The surface this nanobody covers is a patch of helices, bordered by strands and loops, on a CRP-like cAMP-binding protein from Arcticibacter. All structures and binding effects here come from computation, and none has been measured.

Target, possibly a single domain: MRNHPLIQKLSEFGNLSDEVIAQILDALKLIELPKEKVVLREGFTNRNIYFLETGIVRRYNISQVGHQKTTGFIPNCTFFTDLDSFERRKASNSTFNTETSCVIYSLDYFKLKALLDANSSLRELVTIVKEHYSRRYIQTKDFLATEPIEKRVKMLVDELPMVMDTCRKRDIVSYLRTNSQTYNFTLKNLLQSGKK

Starting nanobody: QVQLQESGGGLVQAGDSLRLSCAASGRTSSIDAMGWFRQAPGKEREFVAASFGGIIMRDSVKGRFTISRNNAKNTVYLQMNSLKPEDTAVYYCVALTDTDYVDIDYYADKLYWGQGTQVTVSS

Here is the predicted structure of the unmutated complex.
């Protein structure tokens, strides 16, 4: 029960009673997806919070000229959703796609609302979790917009090495807001000088 | 695709009990969860109780209300004891259906509502 990866992640943000943990686990649905499957599609209302146990999920949206713009990579043991779509019942601005085989837990809006209305401790904890992920999203977005390419590539190497090994280069360079030539040169220099 | 039929509402005195029932028909094999919401005049609809594996109860009704479910009959019950005037509301049955993962664009309208049954508790 407490060994469940989702519960371990939540426990980083606060304590949960055994009763609440059992209720959360009863509410989850396990979804096993192959590579290249859309979990949440831009333009559709999102009714789920997701937790990625295993795999890589890529978040992207479509530019005015029809190109995919990668806005995030979601690694193991990470919650993900389009939170604005989920909470405001609006069409999602983003598509979430599996880049590998994935093991995902989903939690429906209705079930989450029931859990929150029944458990004030969970309501407080979920507020903390939402603030954490929102702050990290904004911080990463600002970092990618303002820092030199050397720091952006170093962040990828340090924090998302599984992405480098698995995901398509065009999506990586989209995420880093660069091009293939600059990315290759920067990465080569970083690996040579750092011996990492 | 799922239809819900509620029964058991009515006018009672404070301290009385009522038992609400909600039977589901239609594509019932896809039902994942069933429960109850209520809406008092001039207020927003609020969660009361749900069953989706275990049981979840709104704190303000714990100890007075009990939810139970007969999966074979696709029926959920709300036993309401020690009723108070503040319990006066229209009580809605709800059912949540499973996502058919083969069709990921099928996320809309997974939540089905009954027409509601009035519960009135006089002092």
């Amino acid at each position: 029960m407490r060994n469940h990866p989702l519960i371990q992640k939540l426990s980083e943000f606060g304590n949960l009673s055994d009763e609440v943990i059992a209720q959360i686990l009863d509410a989850l649905k396990l979804i096993e997806l192959p590579k290249e499957k859309v979990v949440l599609r831009e333009g559709f209302t999102n009714r789920n919070i997701y937790f990625l146990e295993t795999g890589i999920v890529r978040r992207y949206n479509i530019s005015q000229v029809g190109h995919q713009k990668t806005t995030g990579f979601i690694p193991n043991c990470t919650f993900f959703t389009d939170l604005d779509s989920f909470e405001r019942r609006k069409a999602s601005n983003s598509t979430f796609n599996t880049e590998t085989s994935c093991v995902i837990y989903s939690l429906d809006y209705f079930k989450l609302k029931a859990l929150l209305d029944a458990n004030s401790s969970l309501r407080e904890l979920v507020t903390i979790v939402k603030e954490h992920y929102s702050r990290r999203y904004i911080q990463t977005k600002d970092f990618l917009a303002t820092e030199p390419i050397e720091k952006r590539v170093k962040m990828l190497v340090d924090e998302l090495p599984m992405v480098m090994d698995t995901c398509r280069k065009r999506d990586i360079v989209s995420y880093l807001r660069t091009n293939s030539q600059t990315y290759n040169f920067t990465l080569k220099n970083l690996l040579q000088s750092g011996k990492k | 695709q799922v239809q819900l039929q509620e029964s058991g509402g009515g006018l009672v005195q404070a301290g009385d009990s009522l038992r609400l029932s909600c039977a589901a028909s239609g594509r019932t094999s896809s039902i994942d969860a069933m429960g109850w919401f209520r809406q008092a005049p001039g207020k927003e609809r609020e969660f009361v109780a749900a069953s989706f594996g275990g049981i979840i109860m709104r704190d303000s009704v714990k100890g007075r209300f009990t939810i139970s479910r007969n999966n074979a009959k696709n029926t959920v019950y709300l036993q309401m004891n020690s009723l108070k005037p503040e319990d006066t509301a229209v009580y809605y049955c709800v059912a949540l259906t499973d996502t058919d993962y083969v069709d990921i664009d099928y996320y809309a309208d997974k939540l089905y509502w009954g027409q509601g049954t009035q519960v009135t508790v006089s002092s």

Numbering runs sequentially along each chain, not by an antibody scheme. Mutated residues are always the binder's, and the residues they touch are the target's. Each mutant is made from the running best, initially the starting nanobody, and compared with it.

F52 in CDR2 rests on the target's A27, K111 and A114, and Y101 in CDR3 on I31. Is F52Y with Y101F worth synthesizing for tighter binding?

Result: No, it is predicted to bind far worse. No reliable pose emerges, so we cannot tell whether adding one hydroxyl or removing the other matters more.

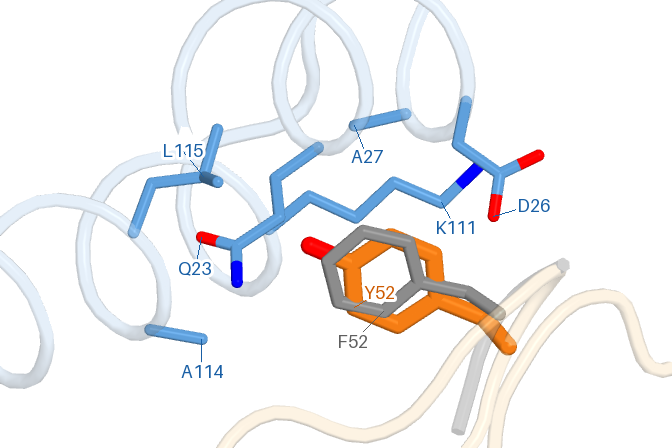
F52Y near the target's A27, K111 and A114, with the old side chain gray, the new one orange and target residues blue. Only one of the repeated predictions is pictured each time, with dashes for its possible hydrogen bonds; the discussion ignores those that don't recur across predictions.

D32 in CDR1 forms salt bridges with K29 and K111, and D98 in CDR3 with K29. Is D32G with D98Q an upgrade?

Result: No, a large predicted downgrade. The complex becomes uncertain, plausibly because the target's two lysines lose their negative partners.

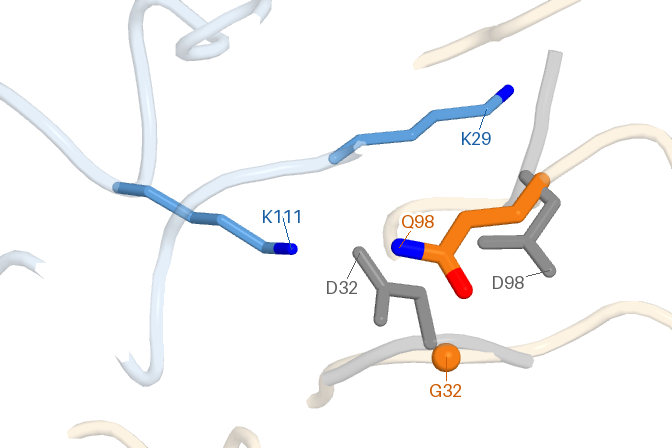
D32G and D98Q beside the target's K29 and K111.

In CDR3, L96 lies against D108, F110 and K111, while Y107 grazes V39, R47 and their neighbours. How does binding shift, if at all, with L96P and Y107L?

Result: It shifts sharply downward in the prediction, with no dependable pose. Proline restricts the backbone and could distort CDR3, though losing the tyrosine may also count.

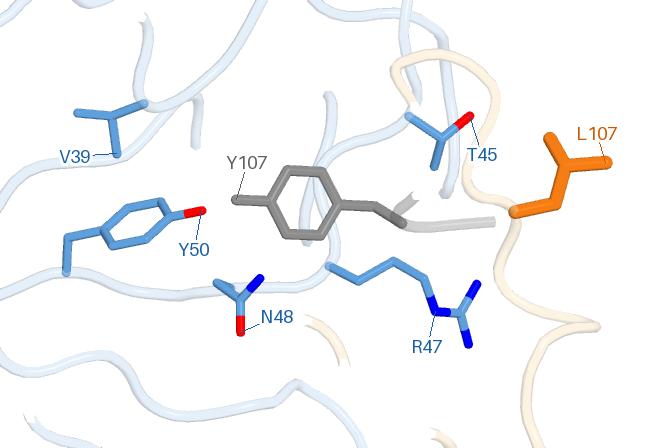
Y107L, laid onto the earlier pose, near the target's V39, R47 and Y50.

D32 pairs with K29 and K111, and CDR3's D105 with R41. Would you call a mutant with D32Q and D105V stronger or weaker?

Result: Much weaker, as modelled, and its placement is unclear. Glutamine can hydrogen-bond, but neither replacement is charged, so lost salt bridges are a likely cause.

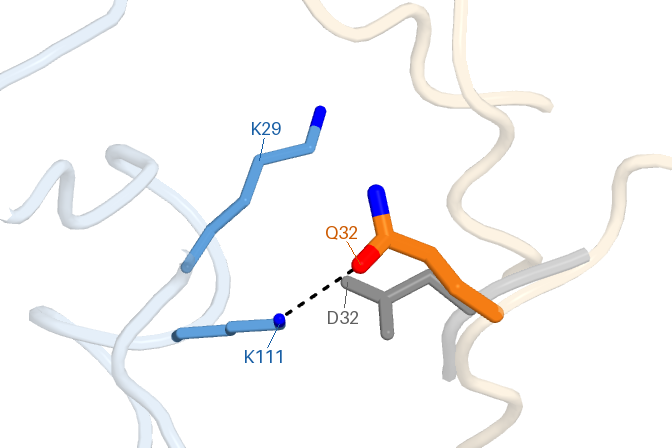
D32Q beside the target's K29 and K111.

A33 in CDR1 just reaches F110 and K111, and D59 in CDR2 brushes A118. Say we engineer A33Y and D59K: gain, loss, or no real change?

Result: A large predicted loss, without a trustworthy pose. Light contact need not mean spare room: tyrosine may crowd the interface, or the reversed charge may be unwelcome.

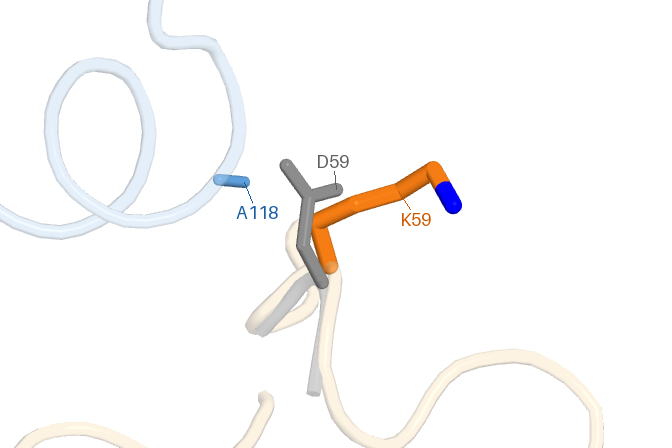
D59K, laid onto the earlier pose, near the target's A118.

Y101 leans on I31, and Y107 skims the region around V39 and R47. Where does Y101I with Y107W stand relative to the running best?

Result: Behind it, by prediction. W107 settles against R47, R89 and Y109, while I101 holds no lasting contact. The larger ring finds partners, yet the pair brings no net benefit.

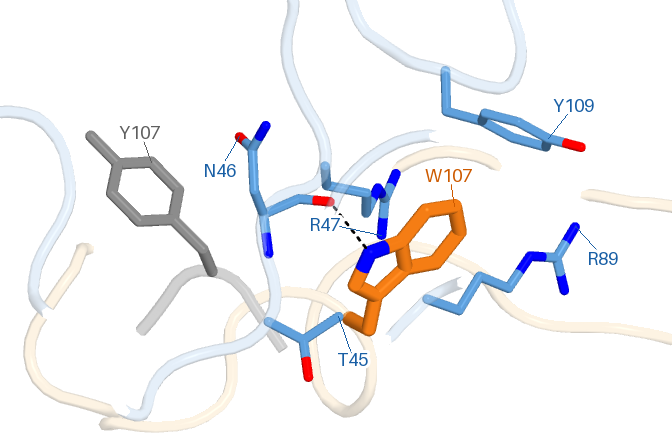
Y107W near the target's R47, R89 and Y109, with the old binder laid onto the new pose.

Return to F52, on A27, K111 and A114, and the lightly engaged Y107. Is F52Y with Y107H worth making?

Result: No, it is expected to bind far worse, and no convincing pose appears. A second loss involving F52Y suggests that the hydroxyl fits poorly, although it is not tested alone.

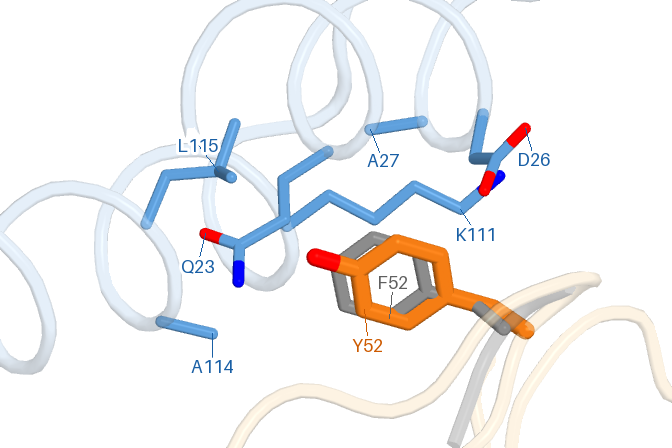
F52Y among the target's Q23, A27, K111 and A114.

A50 in CDR2 sits at the edge of F110, near F52 on its alanine-lined patch. Is A50Y with F52D an upgrade?

Result: No, a steep computed downgrade, with the pose unresolved. Aspartate probably suits the target's A27 and A114 poorly, and tyrosine may be too bulky beside F110.

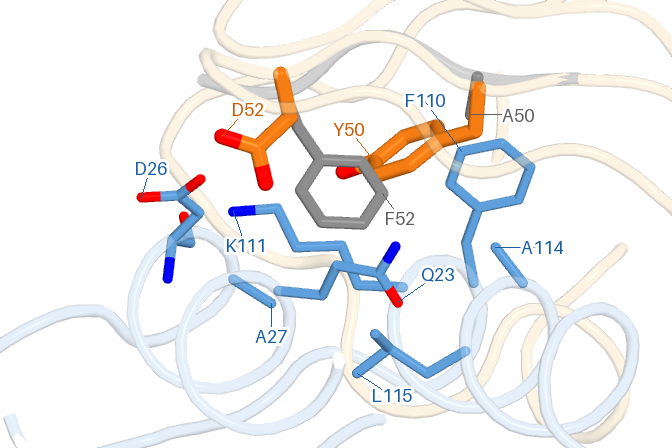
A50Y and F52D, laid onto the earlier pose, near the target's A27, F110, K111 and A114.

The backbone of G54 in CDR2 hydrogen-bonds to D26, and D98 pairs with K29. Which way does binding move with G54P and D98L?

Result: Downward, in the model. P54 touches D26 but has no backbone NH to donate, and L98 hardly reaches K29. The binder's A50 gains contact with F110, apparently too little to repay two lost polar interactions.

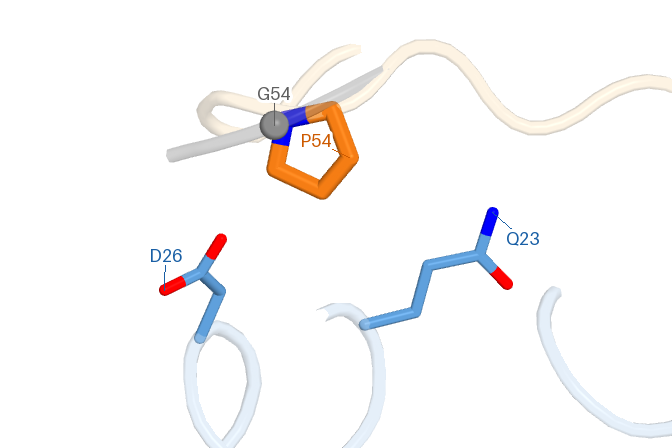
G54P beside the target's Q23 and D26.

D59 brushes A118, and L96 rests on D108, F110 and K111. Do D59E and L96H make a stronger or weaker binder?

Result: Stronger, as predicted, and this becomes the running best. The longer E59 lies against A118, H96 hydrogen-bonds to D108 while still touching F110, and the binder's T99 gains a backbone hydrogen bond to K29. Extra reach and a polar partner for D108 may both help.

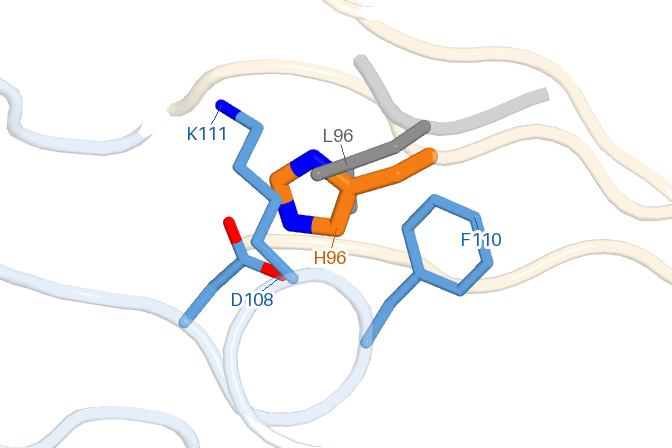
L96H beside the target's D108, F110 and K111.

F52 now contacts A27 and K111, and Y101 contacts L33. Suppose we introduce F52L and Y101V: gain, loss, or neither?

Result: A predicted loss. L52 keeps A27 but gives up K111, and V101 touches I31 instead of L33. Leucine may lack the broad face that lets a ring lie along a lysine's carbon chain.

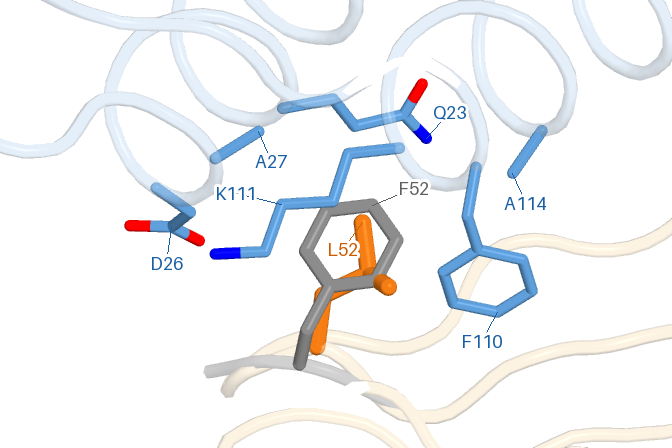
F52L near the target's A27, K111 and A114.

F52 lies on A27 and K111, and neighbouring G53 only skirts D26. Where does F52Y with G53N stand against the running best?

Result: Far behind, as computed. Y52 keeps both contacts, adds D26 and hydrogen-bonds to the backbone of Q23; N53 bonds to the backbone of D26. The binder's I104 gains V38, but its I56 loses Q23. These contacts do not explain so large a drop.

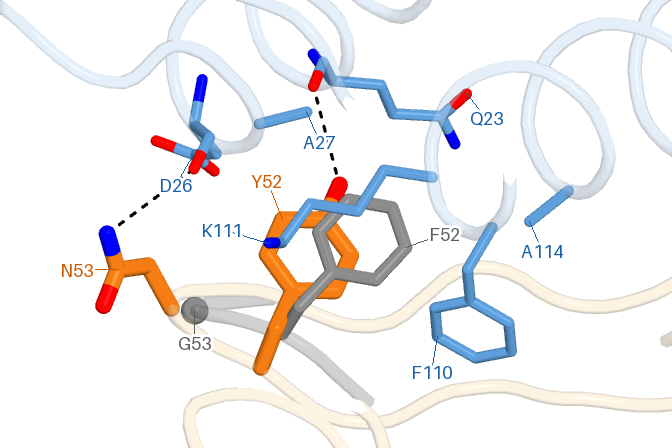
F52Y and G53N near the target's Q23, D26, A27 and K111.

I56 in CDR2 touches Q23 and L115, and T99 in CDR3 makes a backbone hydrogen bond to K29. Is I56F with T99S worth synthesizing?

Result: Yes, it is predicted to bind better, and both mutations carry forward. F56 keeps the old contacts and adds A114 and A118, while S99 preserves the backbone bond. Fuller coverage of the nonpolar helix face is the likely reason, though the mutations are not separated.

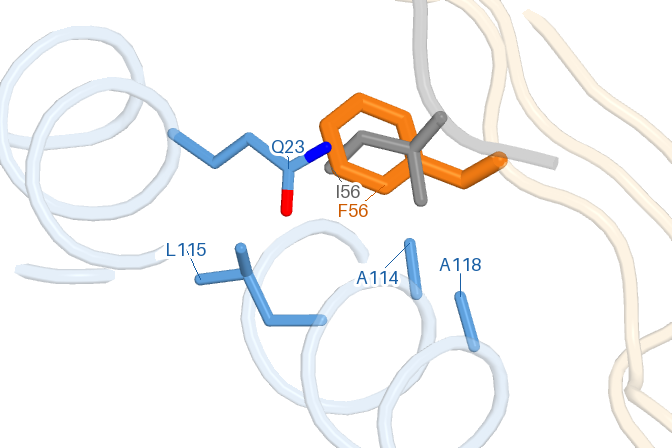
I56F against the target's Q23, A114, L115 and A118.

H96 hydrogen-bonds to D108, and Y107 makes slight contact with V39. Is H96Y with Y107Q an upgrade?

Result: No, a major predicted downgrade. Y96 touches D108 and F110 without the hydrogen bond, and Q107 merely grazes R47. The binder shifts, its V102 meeting L33 and its R58 losing a salt bridge to D117. A larger ring at 96 may displace it, or the ring at 107 may be missed.

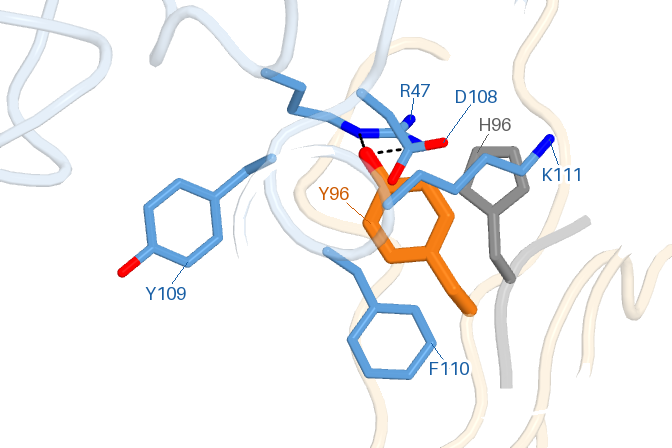
H96Y beside the target's D108, F110 and K111.

M57 in CDR2 scarcely meets D117 and A118, and Y101 rests on L33. How does binding respond to M57I with Y101Q?

Result: It shifts upward in the prediction, giving a new running best. I57 remains peripheral, Q101 has no stable contact, and H96 loses its hydrogen bond to D108. The binder's E59, however, gains N119 and S120, so the benefit may be indirect, through how CDR2 sits.

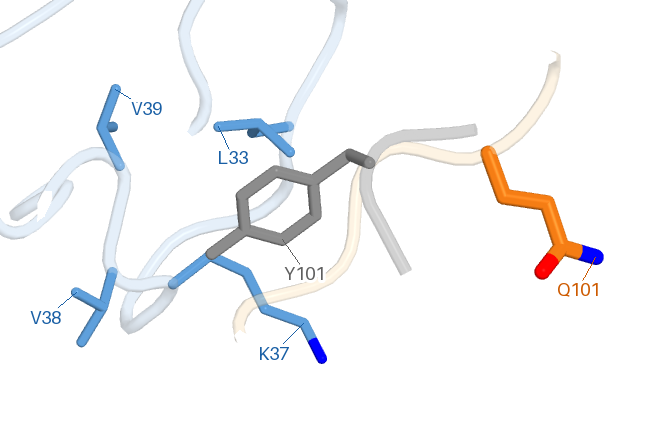
Y101Q near the target's L33, V38 and V39.

In CDR3, V94 touches F110, and D109 forms a salt bridge with R47. Would V94I with D109N be stronger or weaker?

Result: Weaker, as modelled. I94 still touches F110, but N109 nearly loses R47, and the binder's F37 loses the target's Y109. Removing the charge is a plausible cause, and isoleucine's extra bulk may contribute.

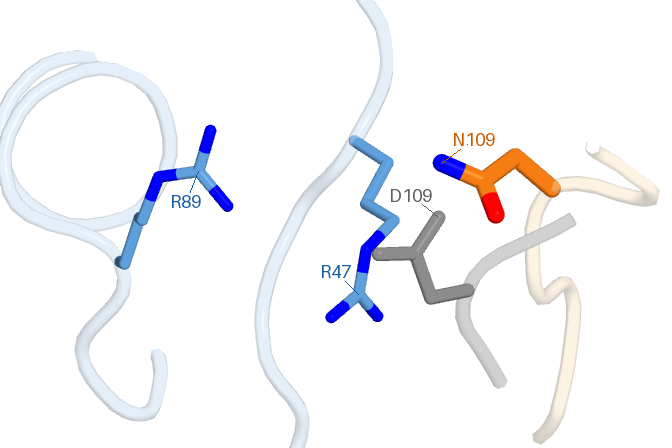
D109N near the target's R47 and R89.

A50 now sits against F110, and F52 against K111 and A114. Say we make A50N and F52E: gain, loss, or no real change?

Result: A heavy predicted loss, with no credible pose. Glutamate could in principle pair with K111, but both mutations put polar groups where nonpolar packing seems preferred.

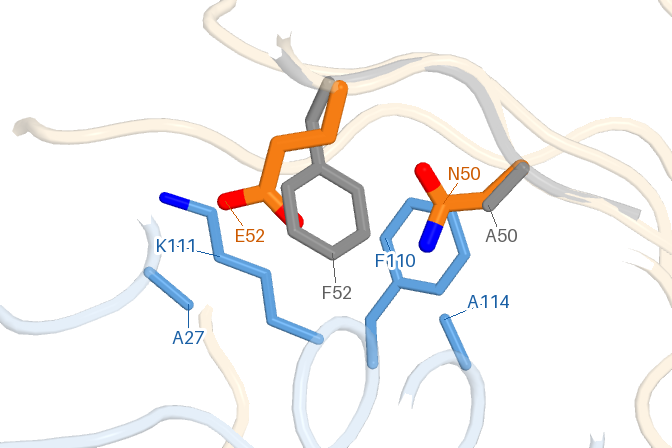
A50N and F52E, laid onto the earlier pose, near the target's F110, K111 and A114.

F56 covers Q23, A114, L115 and A118. E59 lies along A118, N119 and S120, hydrogen-bonds to S120 and the backbone of D117, and forms a salt bridge with R123. Where does F56I with E59D stand?

Result: Far behind the running best, by prediction. I56 keeps only Q23 and L115, and D59 just brushes A118. The binder's framework suffers too: F37 loses Y109, and F47 loses F110 and K113. Aspartate keeps the charge but seems too short for this network, though both reversions may share responsibility.

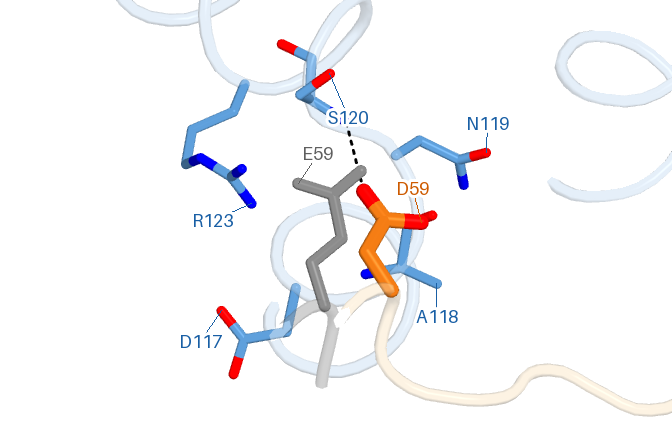
E59D near the target's D117, A118, S120 and R123.

The best design overall carries I56F, M57I, D59E, L96H, T99S and Y101Q. It is predicted to bind far better than the start, with a confidently modelled interface.

Final nanobody: QVQLQESGGGLVQAGDSLRLSCAASGRTSSIDAMGWFRQAPGKEREFVAASFGGIFIRESVKGRFTISRNNAKNTVYLQMNSLKPEDTAVYYCVAHTDSDQVDIDYYADKLYWGQGTQVTVSS

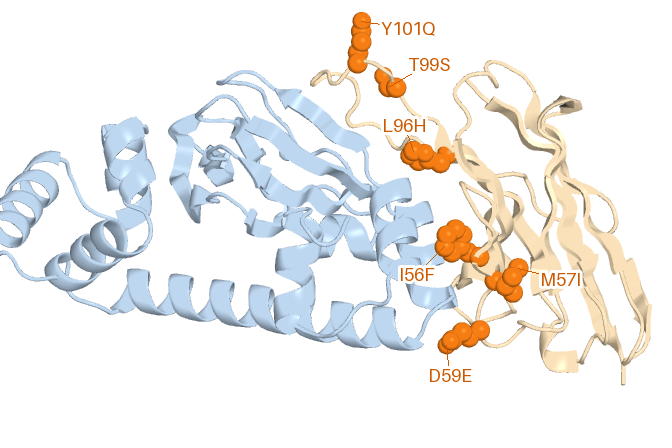
The final complex, target pale blue and binder pale orange, with side chains that differ from the start as orange spheres.

So what does this target want? The predictions favor a nonpolar centre around its F110, supplied by the binder's A33, F37, F47, A50, V94 and L111. They favor phenylalanine at binder position 52, against K111 and A114, and at 56, across A114, L115 and A118.

Around that centre, they favor complementary charges: the binder's D32 for K111, D98 for K29, D109 for R47 and R58 for D117, with a glutamate at 59 long enough to reach S120 and R123. The binder's H96 fits beside D108, S99 offers its backbone to K29, and Y107 ends up against V39, L40, R41 and F44. Position 101 needs no ring.

The predictions discourage neutralizing those acidic residues, replacing F52 or Y107, enlarging A33 or A50, and putting proline at 54 or 96. Because every mutant changes two residues, each single-position preference remains an inference.